# Editing a minibinder against a PadR-family regulator

Our target was a PadR-family DNA-binding transcriptional regulator from Cytophagales, or possibly one domain of it.

Target sequence: MYIRFMNSTELLKGTLTTILLKLLDENGKMYGYELTQKVKELSDNKILIKEGSLYPALHKLLSDGLVEVETVNVGKRIRKYYSITKQGQERKIALYNELSEFIKTIQHIVFPHQKASFL

Starting binder: DDPDEKEFLLQFLRAILAALFESKGIKVSEESIKRLREFLRQFLRRNGFSDSEIEEALRALFGQ

Here is the predicted structure of the unmutated complex.
Amino acid sequence: MYIRFMNSTELLKGTLTTILLKLLDENGKMYGYELTQKVKELSDNKILIKEGSLYPALHKLLSDGLVEVETVNVGKRIRKYYSITKQGQERKIALYNELSEFIKTIQHIVFPHQKASFL
Amino acid sequence: DDPDEKEFLLQFLRAILAALFESKGIKVSEESIKRLREFLRQFLRRNGFSDSEIEEALRALFGQ
């Protein structure tokens, strides 16, 4: 199945934001460092999100109303916790479907054949 | 585009390929690898990678 992307930069930006929305939906509120550590753990250390990609993605999600932020005092420090909104949960489903179709395309290229029962 | 975003995309692609190639020990045909390489080349080009960045990325992903 061929899926045409309207904008090549849309998929690049959508991949990280999709992962962040999924994590926040599954784990509740998290702060930035927790998000990077969770991705690192889940990817078996293959994905190390840097601040230069993390915070622009979080800013985009905030601007789009897909997450919200709460400032909490942790001892003498101030920490920003992010949580998914209802709009974010709805958007997550659409974004996940787009990413899933990309992965399925790769799977089809790698494993194109189905077993035949009668040979 | 943004170097950190490009790095994330490559890390993500590497993780996908590792999961697929480690699955069940099934050997992937040379033709399938060639098709995947070309698919990823066009994908990376659409995501703002230059030709030299694309060749470097493909080398890292496929070990050539």
């Amino acid at each position: 199945m061929y899926i045409r992307f309207m904008n090549s930069t849309e998929l690049l930006k959508g991949t990280l934001t999709t992962i962040l929305l999924k994590l926040l939906d599954e784990n509740g509120k998290m702060y930035g460092y927790e998000l990077t550590q969770k991705v690192k753990e889940l990817s078996d250390n293959k994905i190390l999100i840097k601040e230069g990609s993390l915070y622009p993605a979080l800013h985009k999600l905030l601007s789009d109303g897909l997450v919200e932020v709460e400032t909490v005092n942790v001892g003498k420090r101030i920490r920003k916790y992010y949580s998914i909104t209802k709009q974010g949960q709805e958007r997550k489903i659409a974004l996940y479907n787009e990413l899933s179709e990309f992965i399925k395309t790769i799977q089809h290229i790698v494993f194109p054949h189905q077993k035949a029962s009668f040979l | 585009d943004d170097p950190d975003e490009k790095e994330f995309l490559l890390q993500f692609l590497r993780a996908i390929l590792a999961a697929l190639f480690e699955s069940k020990g099934i050997k992937v045909s040379e033709e399938s690898i060639k098709r995947l390489r070309e698919f990823l080349r066009q994908f990376l080009r659409r995501n703002g990678f230059s030709d030299s960045e694309i060749e470097e990325a493909l080398r890292a992903l496929f070990g050539q």

Every complex here was modelled and every binding outcome predicted from those models, with nothing measured.

## Trial 1

We began with Leu13→Phe and Leu20→Lys in the binder's first helix. Leu13 had rested against the target's Phe102, and Leu20 against its Ile106 and Gln107.

The modelled interface deteriorated, so the starting design remained our template, the best design so far. Phe13 additionally reached the target's Ile106, but Lys20 only grazed its Ile103 and Gln107. A charged side chain probably suited this largely hydrophobic patch poorly, though either edit could have been responsible.

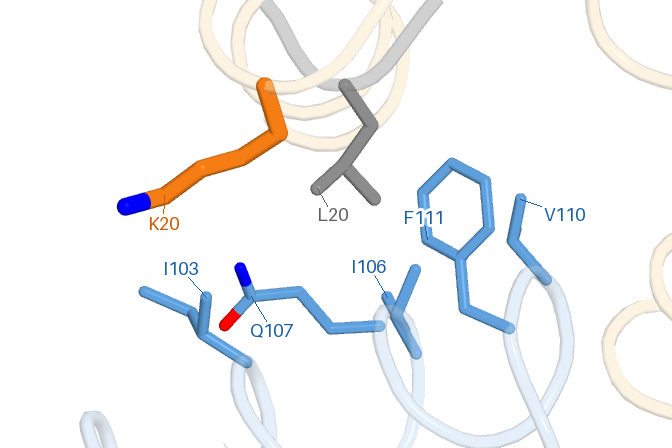
Leu20→Lys near the target's Ile103, Ile106 and Gln107, with the old side chain gray, the new one orange and target residues blue. Each close-up shows one of several predicted models, with close polar atoms joined by dashes; the description keeps to bonds found in a majority of the models.

## Trial 2

Over in the second helix came Arg35→Thr and Phe39→Arg. Arg35 had just brushed the target's Ile109, while Phe39 lay across its Phe102, Thr105 and Ile109.

This pair was predicted to diminish binding sharply. Both new residues touched the target's Ile109, but Arg39 met its Tyr2 in place of Phe102 and Thr105. Trading an aromatic ring for a charge on that nonpolar surface was the likelier cost.

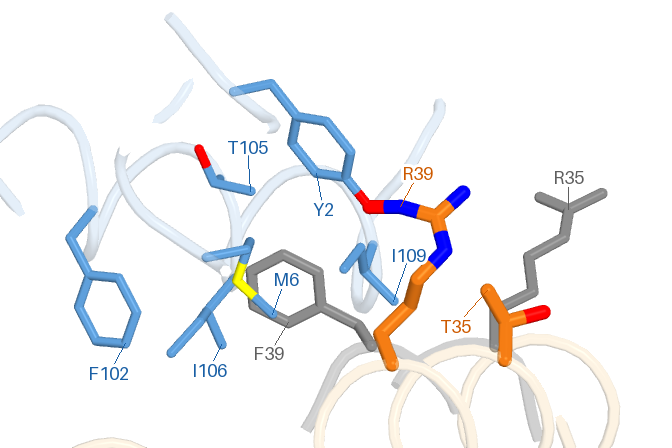
Phe39→Arg and Arg35→Thr beside the target's Tyr2, Phe102, Thr105 and Ile109.

## Trial 3

Next we had Ile16→Met and Ala18→Val. Ile16 had sat at the fringe of the target's Phe102, Ile103 and Ile106, and Ala18 against its Lys46.

The modelled interface held about level, and the template stayed. Met16 settled more closely against the same residues and Val18 kept Ala18's partner, but the binder's Leu20 lost the target's Ile106. Perhaps gain and loss cancelled.

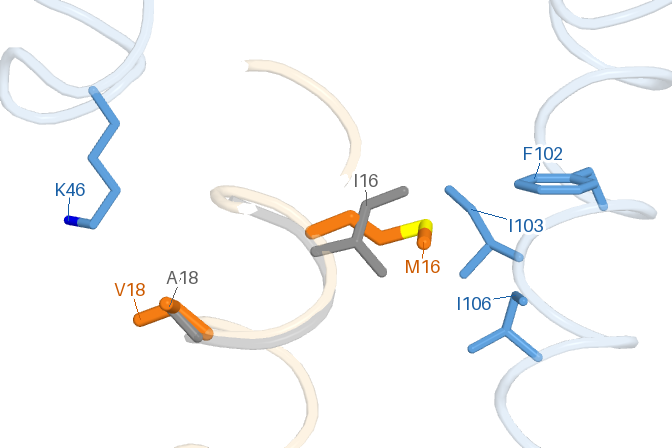
Ile16→Met and Ala18→Val with the target's Lys46, Phe102, Ile103 and Ile106.

## Trial 4

Now consider Gln11→Ile and Ala15→Glu. Gln11 had leaned on the target's Ile47 and hydrogen-bonded to its Leu48 backbone, while Ala15 nestled against its Lys46 and Ile47.

The modelled interface deteriorated badly, leaving no reliable arrangement to inspect. An isoleucine side chain cannot make glutamine's hydrogen bond. And although glutamate beside the target's Lys46 might sound attractive, it may have forced a charge against neighboring Ile47.

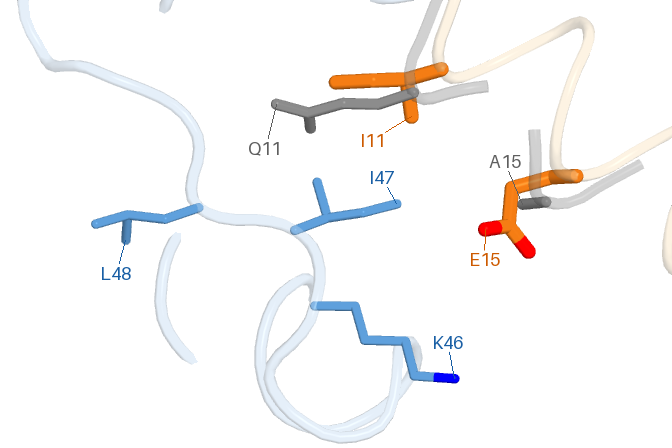
Gln11→Ile and Ala15→Glu by the target's Lys46, Ile47 and Leu48.

## Trial 5

Here the edits were Phe8→Leu, Gln11→Met and Phe43→His. Phe8 had filled a pocket formed by the target's Thr15, Leu16, Ile19, Ile47 and Ile49. Gln11 had bonded to the target's Leu48 backbone, and Phe43 had touched its Leu11 and Phe102.

Together they were predicted to diminish binding. Leu8 kept the pocket contacts, and His43 lay against the target's Leu12 and Phe102. Met11, however, moved to the target's Ser43 without a hydrogen bond, and the binder's Asp4 lost its bond to the target's Gly52. Those missing bonds may explain the decline.

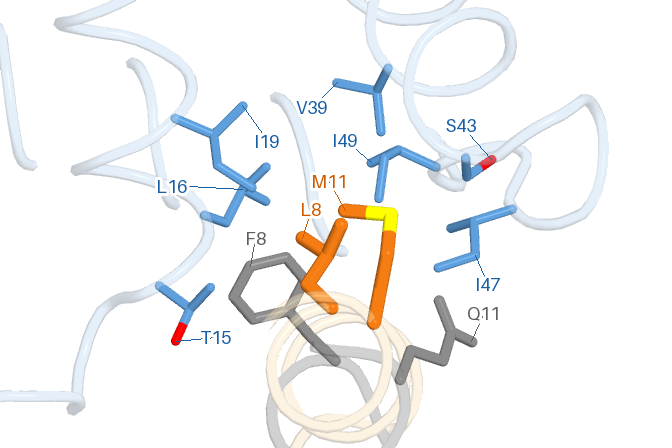
Phe8→Leu and Gln11→Met among the target's Thr15, Leu16, Ile19, Ser43, Ile47 and Ile49.

## Trial 6

Phe8→Ile was paired with Phe21→Asn. Phe8 had occupied the pocket around the target's Leu16 and Ile49, and Phe21 had covered its Val110.

Here the modelled interface deteriorated. Of the pocket residues, Ile8 retained only Ile49, and Asn21 found no lasting partner. The binder's Asp4 again let go of the target's Gly52. Reduced hydrophobic coverage at both sites was a plausible cause.

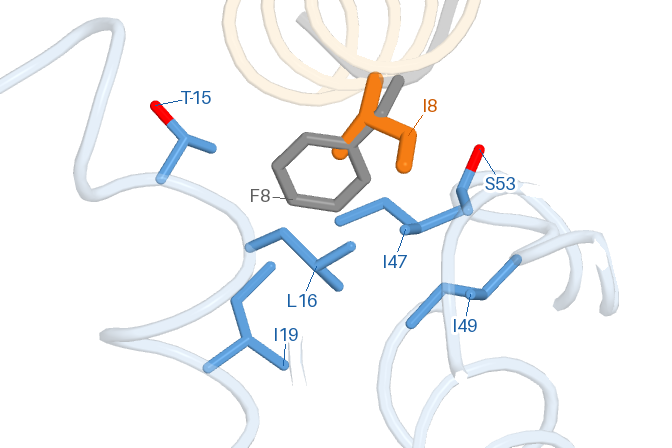
Phe8→Ile with the target's Thr15, Leu16, Ile19, Ile47 and Ile49.

## Trial 7

Then came Asp4→Ser, Phe12→Ser and Arg46→His. Asp4 had touched the target's Lys50, Gly52 and Ser53, bonding to the Gly52 backbone. Phe12 had rested on the target's Thr15, Ile19 and Leu99, and Arg46 had bonded through its own backbone to the target's Ser8.

Predicted binding diminished greatly. Ser4 preserved the Gly52 bond, His46 shifted to the target's Met6, and Ser12 merely skimmed its Thr15. My main suspect was the space left by the Phe12 ring, though the edits were not separated.

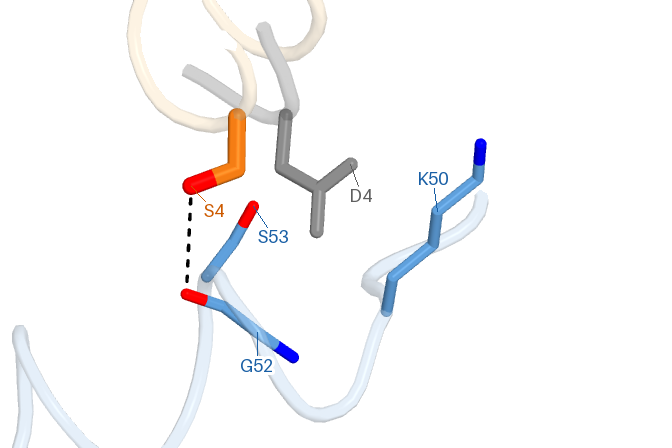
Asp4→Ser beside the target's Lys50, Gly52 and Ser53.

## Trial 8

Take Asp4→Glu, Phe39→Asp and Phe43→Trp. Asp4 had bonded to the target's Gly52 backbone, and both phenylalanines had contacted its Phe102.

The modelled interface deteriorated severely, and the binder could not be placed with confidence. Aspartate at 39 would put a charge on a hydrophobic face, as arginine had in trial 2. The longer Glu4 or bulkier Trp43 might also have fitted poorly.

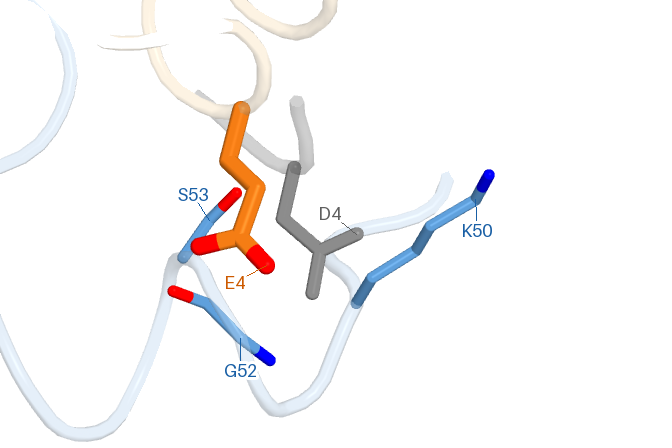
Asp4→Glu next to the target's Lys50, Gly52 and Ser53.

## Trial 9

The edits Phe12→Glu and Phe21→Leu replaced the ring against the target's Thr15, Ile19 and Leu99 and the ring against its Val110.

They were predicted to diminish binding steeply, and no trustworthy complex emerged. Leucine at least stayed hydrophobic, whereas burying glutamate means stripping water from a charge. That pointed to position 12, without proving it.

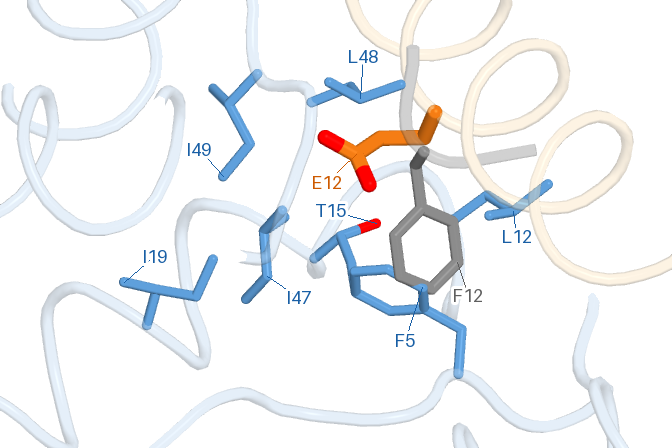
Phe12→Glu amid the target's Leu12, Thr15, Ile19, Ile47 and Ile49.

## Trial 10

Now for Ala15→Val, Ser32→Asn and Phe43→Val. Ala15 had adjoined the target's Lys46 and Ile47, and Phe43 its Leu11 and Phe102. Ser32 had touched the target's Val110 and bonded to its Ile109 backbone.

The modelled interface improved, and all three edits entered the template. Val15 kept the same neighbors, Asn32 bonded to the target's Val110 backbone instead, and Val43 retained only its Phe102. Extra nonpolar bulk at 15 or a better-placed bond at 32 may have helped, but the contacts did not settle it.

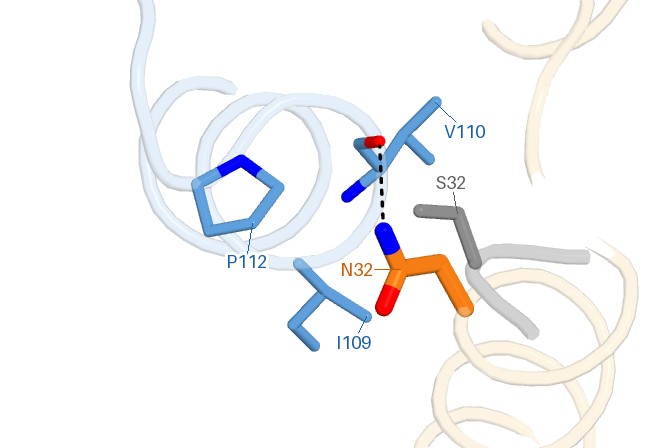
Ser32→Asn near the target's Ile109, Val110 and Pro112.

## Trial 11

On this template came Glu5→Lys and Phe21→Arg. Glu5 had formed a salt bridge with the target's Lys13 and touched its Ser53, while Phe21 still covered its Val110.

A large drop in binding was predicted. Lys5 touched the target's Leu12 and made a backbone hydrogen bond to its Ser53, but the salt bridge was gone, and Arg21 had no steady partner. Like charges near the target's Lys13 and lost hydrophobic cover could both have contributed.

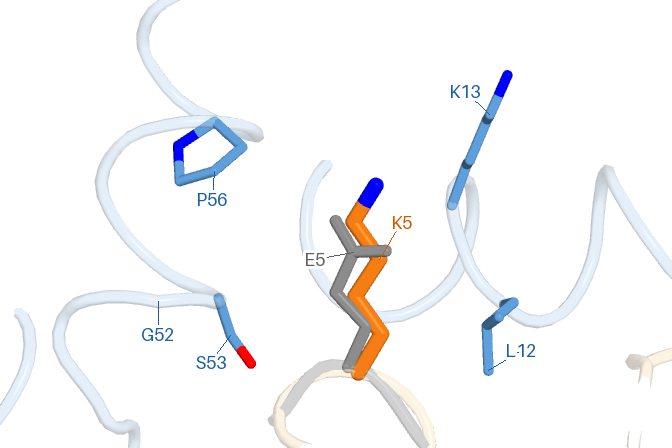
Glu5→Lys with the target's Leu12, Lys13 and Ser53.

## Trial 12

We turn to Phe8→Ser and Val15→Glu. Phe8 had sat among the target's Thr15, Leu16, Ile47 and Ile49, and Val15 against its Lys46 and Ile47.

The modelled interface deteriorated markedly. Ser8 scarcely reached the target's Thr15, and Glu15 only brushed its Lys46 and Ile47, with no salt bridge. The binder's Asp4 also lost the target's Gly52. Both polar replacements probably left hydrophobic surface poorly covered.

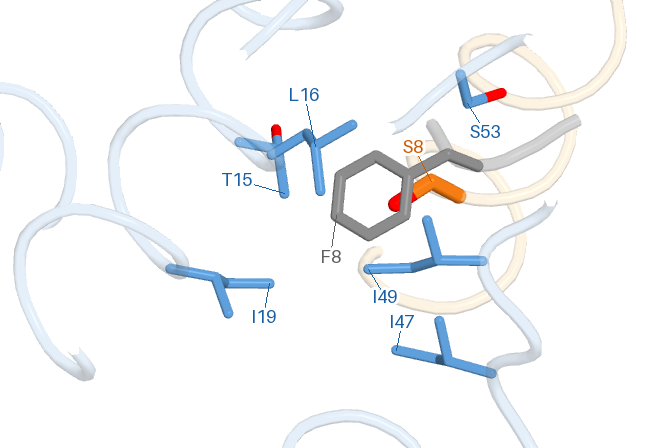
Phe8→Ser with the target's Thr15, Leu16, Ile47 and Ile49.

## Trial 13

Asp4→Asn, Leu20→Asp and Phe39→Ser came together. Asp4 had bonded to the target's Gly52 backbone, Leu20 had met its Ile106, Gln107 and Phe118, and Phe39 had spanned its Phe102, Thr105, Ile106 and Ile109.

The combination was predicted to diminish binding drastically, with no dependable placement of the binder. Making positions 20 and 39 polar likely removed much of the hydrophobic grip around the target's Ile106. Asn4's share remained unknown.

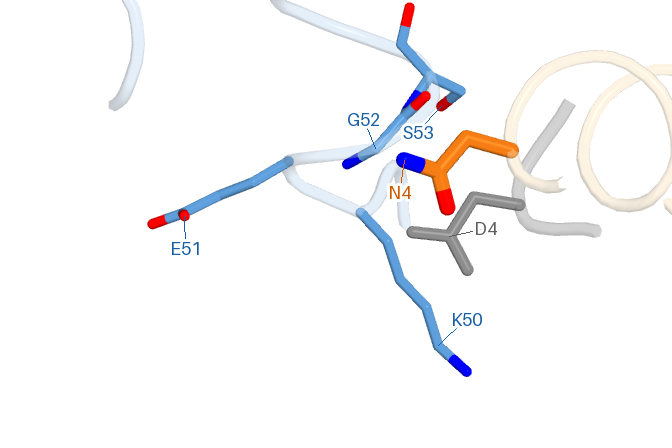
Asp4→Asn, laid onto the template's pose, beside the target's Lys50, Gly52 and Ser53.

## Trial 14

Next were Leu9→Phe and Ala19→Lys. Leu9 had contacted the target's Leu12, and Ala19 had lightly brushed its Phe118.

These edits were predicted to boost binding, and both were carried forward. Phe9 reached the target's Leu11 as well as Leu12, while Lys19 had no consistent contact. Nearby, the binder's Asn47 gained a bond to the Leu11 backbone and its Phe49 met Leu12. The broader ring plausibly helped this region close up, although it was never tested alone.

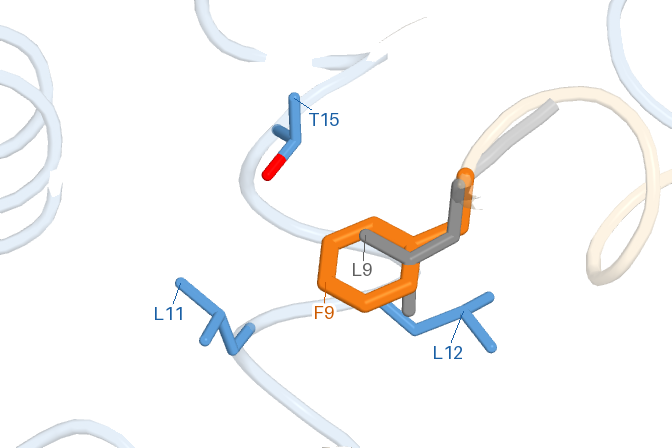
Leu9→Phe by the target's Leu11, Leu12 and Thr15.

## Trial 15

Consider Phe8→Tyr with Ile16→Val. Phe8 had been surrounded by the target's Thr15, Leu16, Ile47 and Ile49, and Ile16 had touched its Ile103 and Leu119.

The modelled interface deteriorated, and the template stood. Tyr8 hydrogen-bonded to the target's Ser53 and Lys50 backbone but left its Thr15 and Ile47, while Val16 lost its Leu119. The binder's Asp4 traded the target's Gly52 for polar links to its Lys50 and Ser53. The new bonds apparently did not repay what was lost.

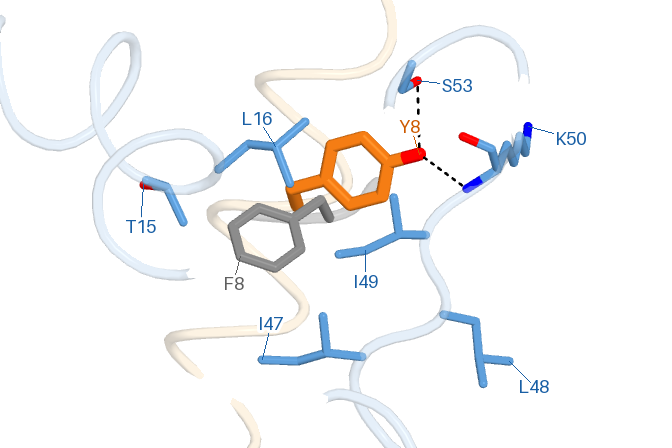
Phe8→Tyr among the target's Thr15, Leu16, Ile47, Ile49, Lys50 and Ser53.

## Trial 16

Here we had Asp1→Ser and Leu20→Val. Asp1 had lacked a regular partner, and Leu20 had lain against the target's Ile106, Gln107, Val110 and Phe111.

With these edits the modelled interface improved, and both were kept. Ser1 made a backbone-to-backbone hydrogen bond with the target's Gly52, and Val20 retained all its neighbors except Phe111. The binder's Leu17 reached the target's Ile106, and its Lys24 met the target's Gln114 and bonded to the Lys115 backbone. A smaller hydrophobic residue may have allowed a closer fit, though Ser1 could equally have helped.

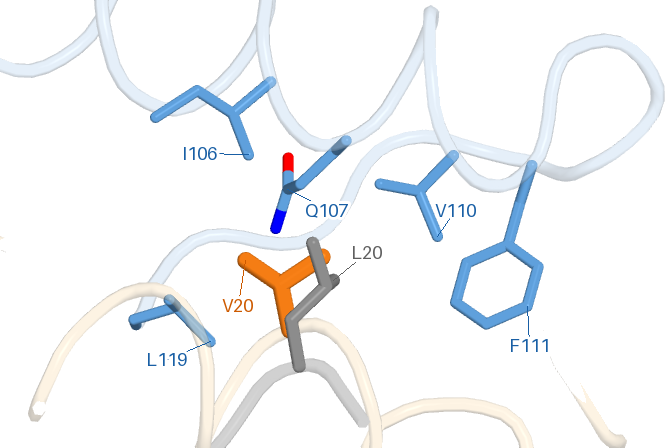
Leu20→Val with the target's Ile106, Gln107, Val110 and Phe111.

## The best design and what the target wanted

The best design came from trial 16 and carried Asp1→Ser, Leu9→Phe, Ala15→Val, Ala19→Lys, Leu20→Val, Ser32→Asn and Phe43→Val. Its modelled interface was confidently placed and greatly improved over the start.

Final binder: SDPDEKEFFLQFLRVILAKVFESKGIKVSEENIKRLREFLRQVLRRNGFSDSEIEEALRALFGQ

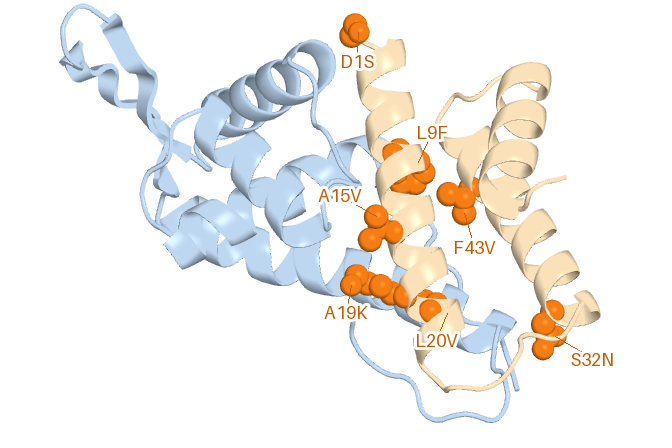
The whole final complex, with the target pale blue, the binder pale orange and side chains that differ from the start as orange spheres.

So what should we take away? Edits always came in groups, so lessons about single positions are inferences. Above all, the predictions favored a hydrophobic binder face: Phe8 and Phe12 around the target's Thr15 and Ile19, Phe39 across its Phe102 and Ile109, and Phe21 over its Val110. Every variant replacing one of these rings fared worse, even with leucine or tyrosine. The favored design also had an aromatic residue at binder position 9 and compact nonpolar ones at 15, 20 and 43.

Around that core, the predictions favored polar binder residues with specific target partners: Asp4, Gln11 and Asn32 bonding to the backbone at Gly52, Leu48 and Val110 respectively, and Glu5 pairing with Lys13. They disfavored charged or small polar side chains at binder positions 8, 12, 15, 20, 21 and 39, a positive charge at 5, and giving up hydrophobic contact to gain hydrogen bonds.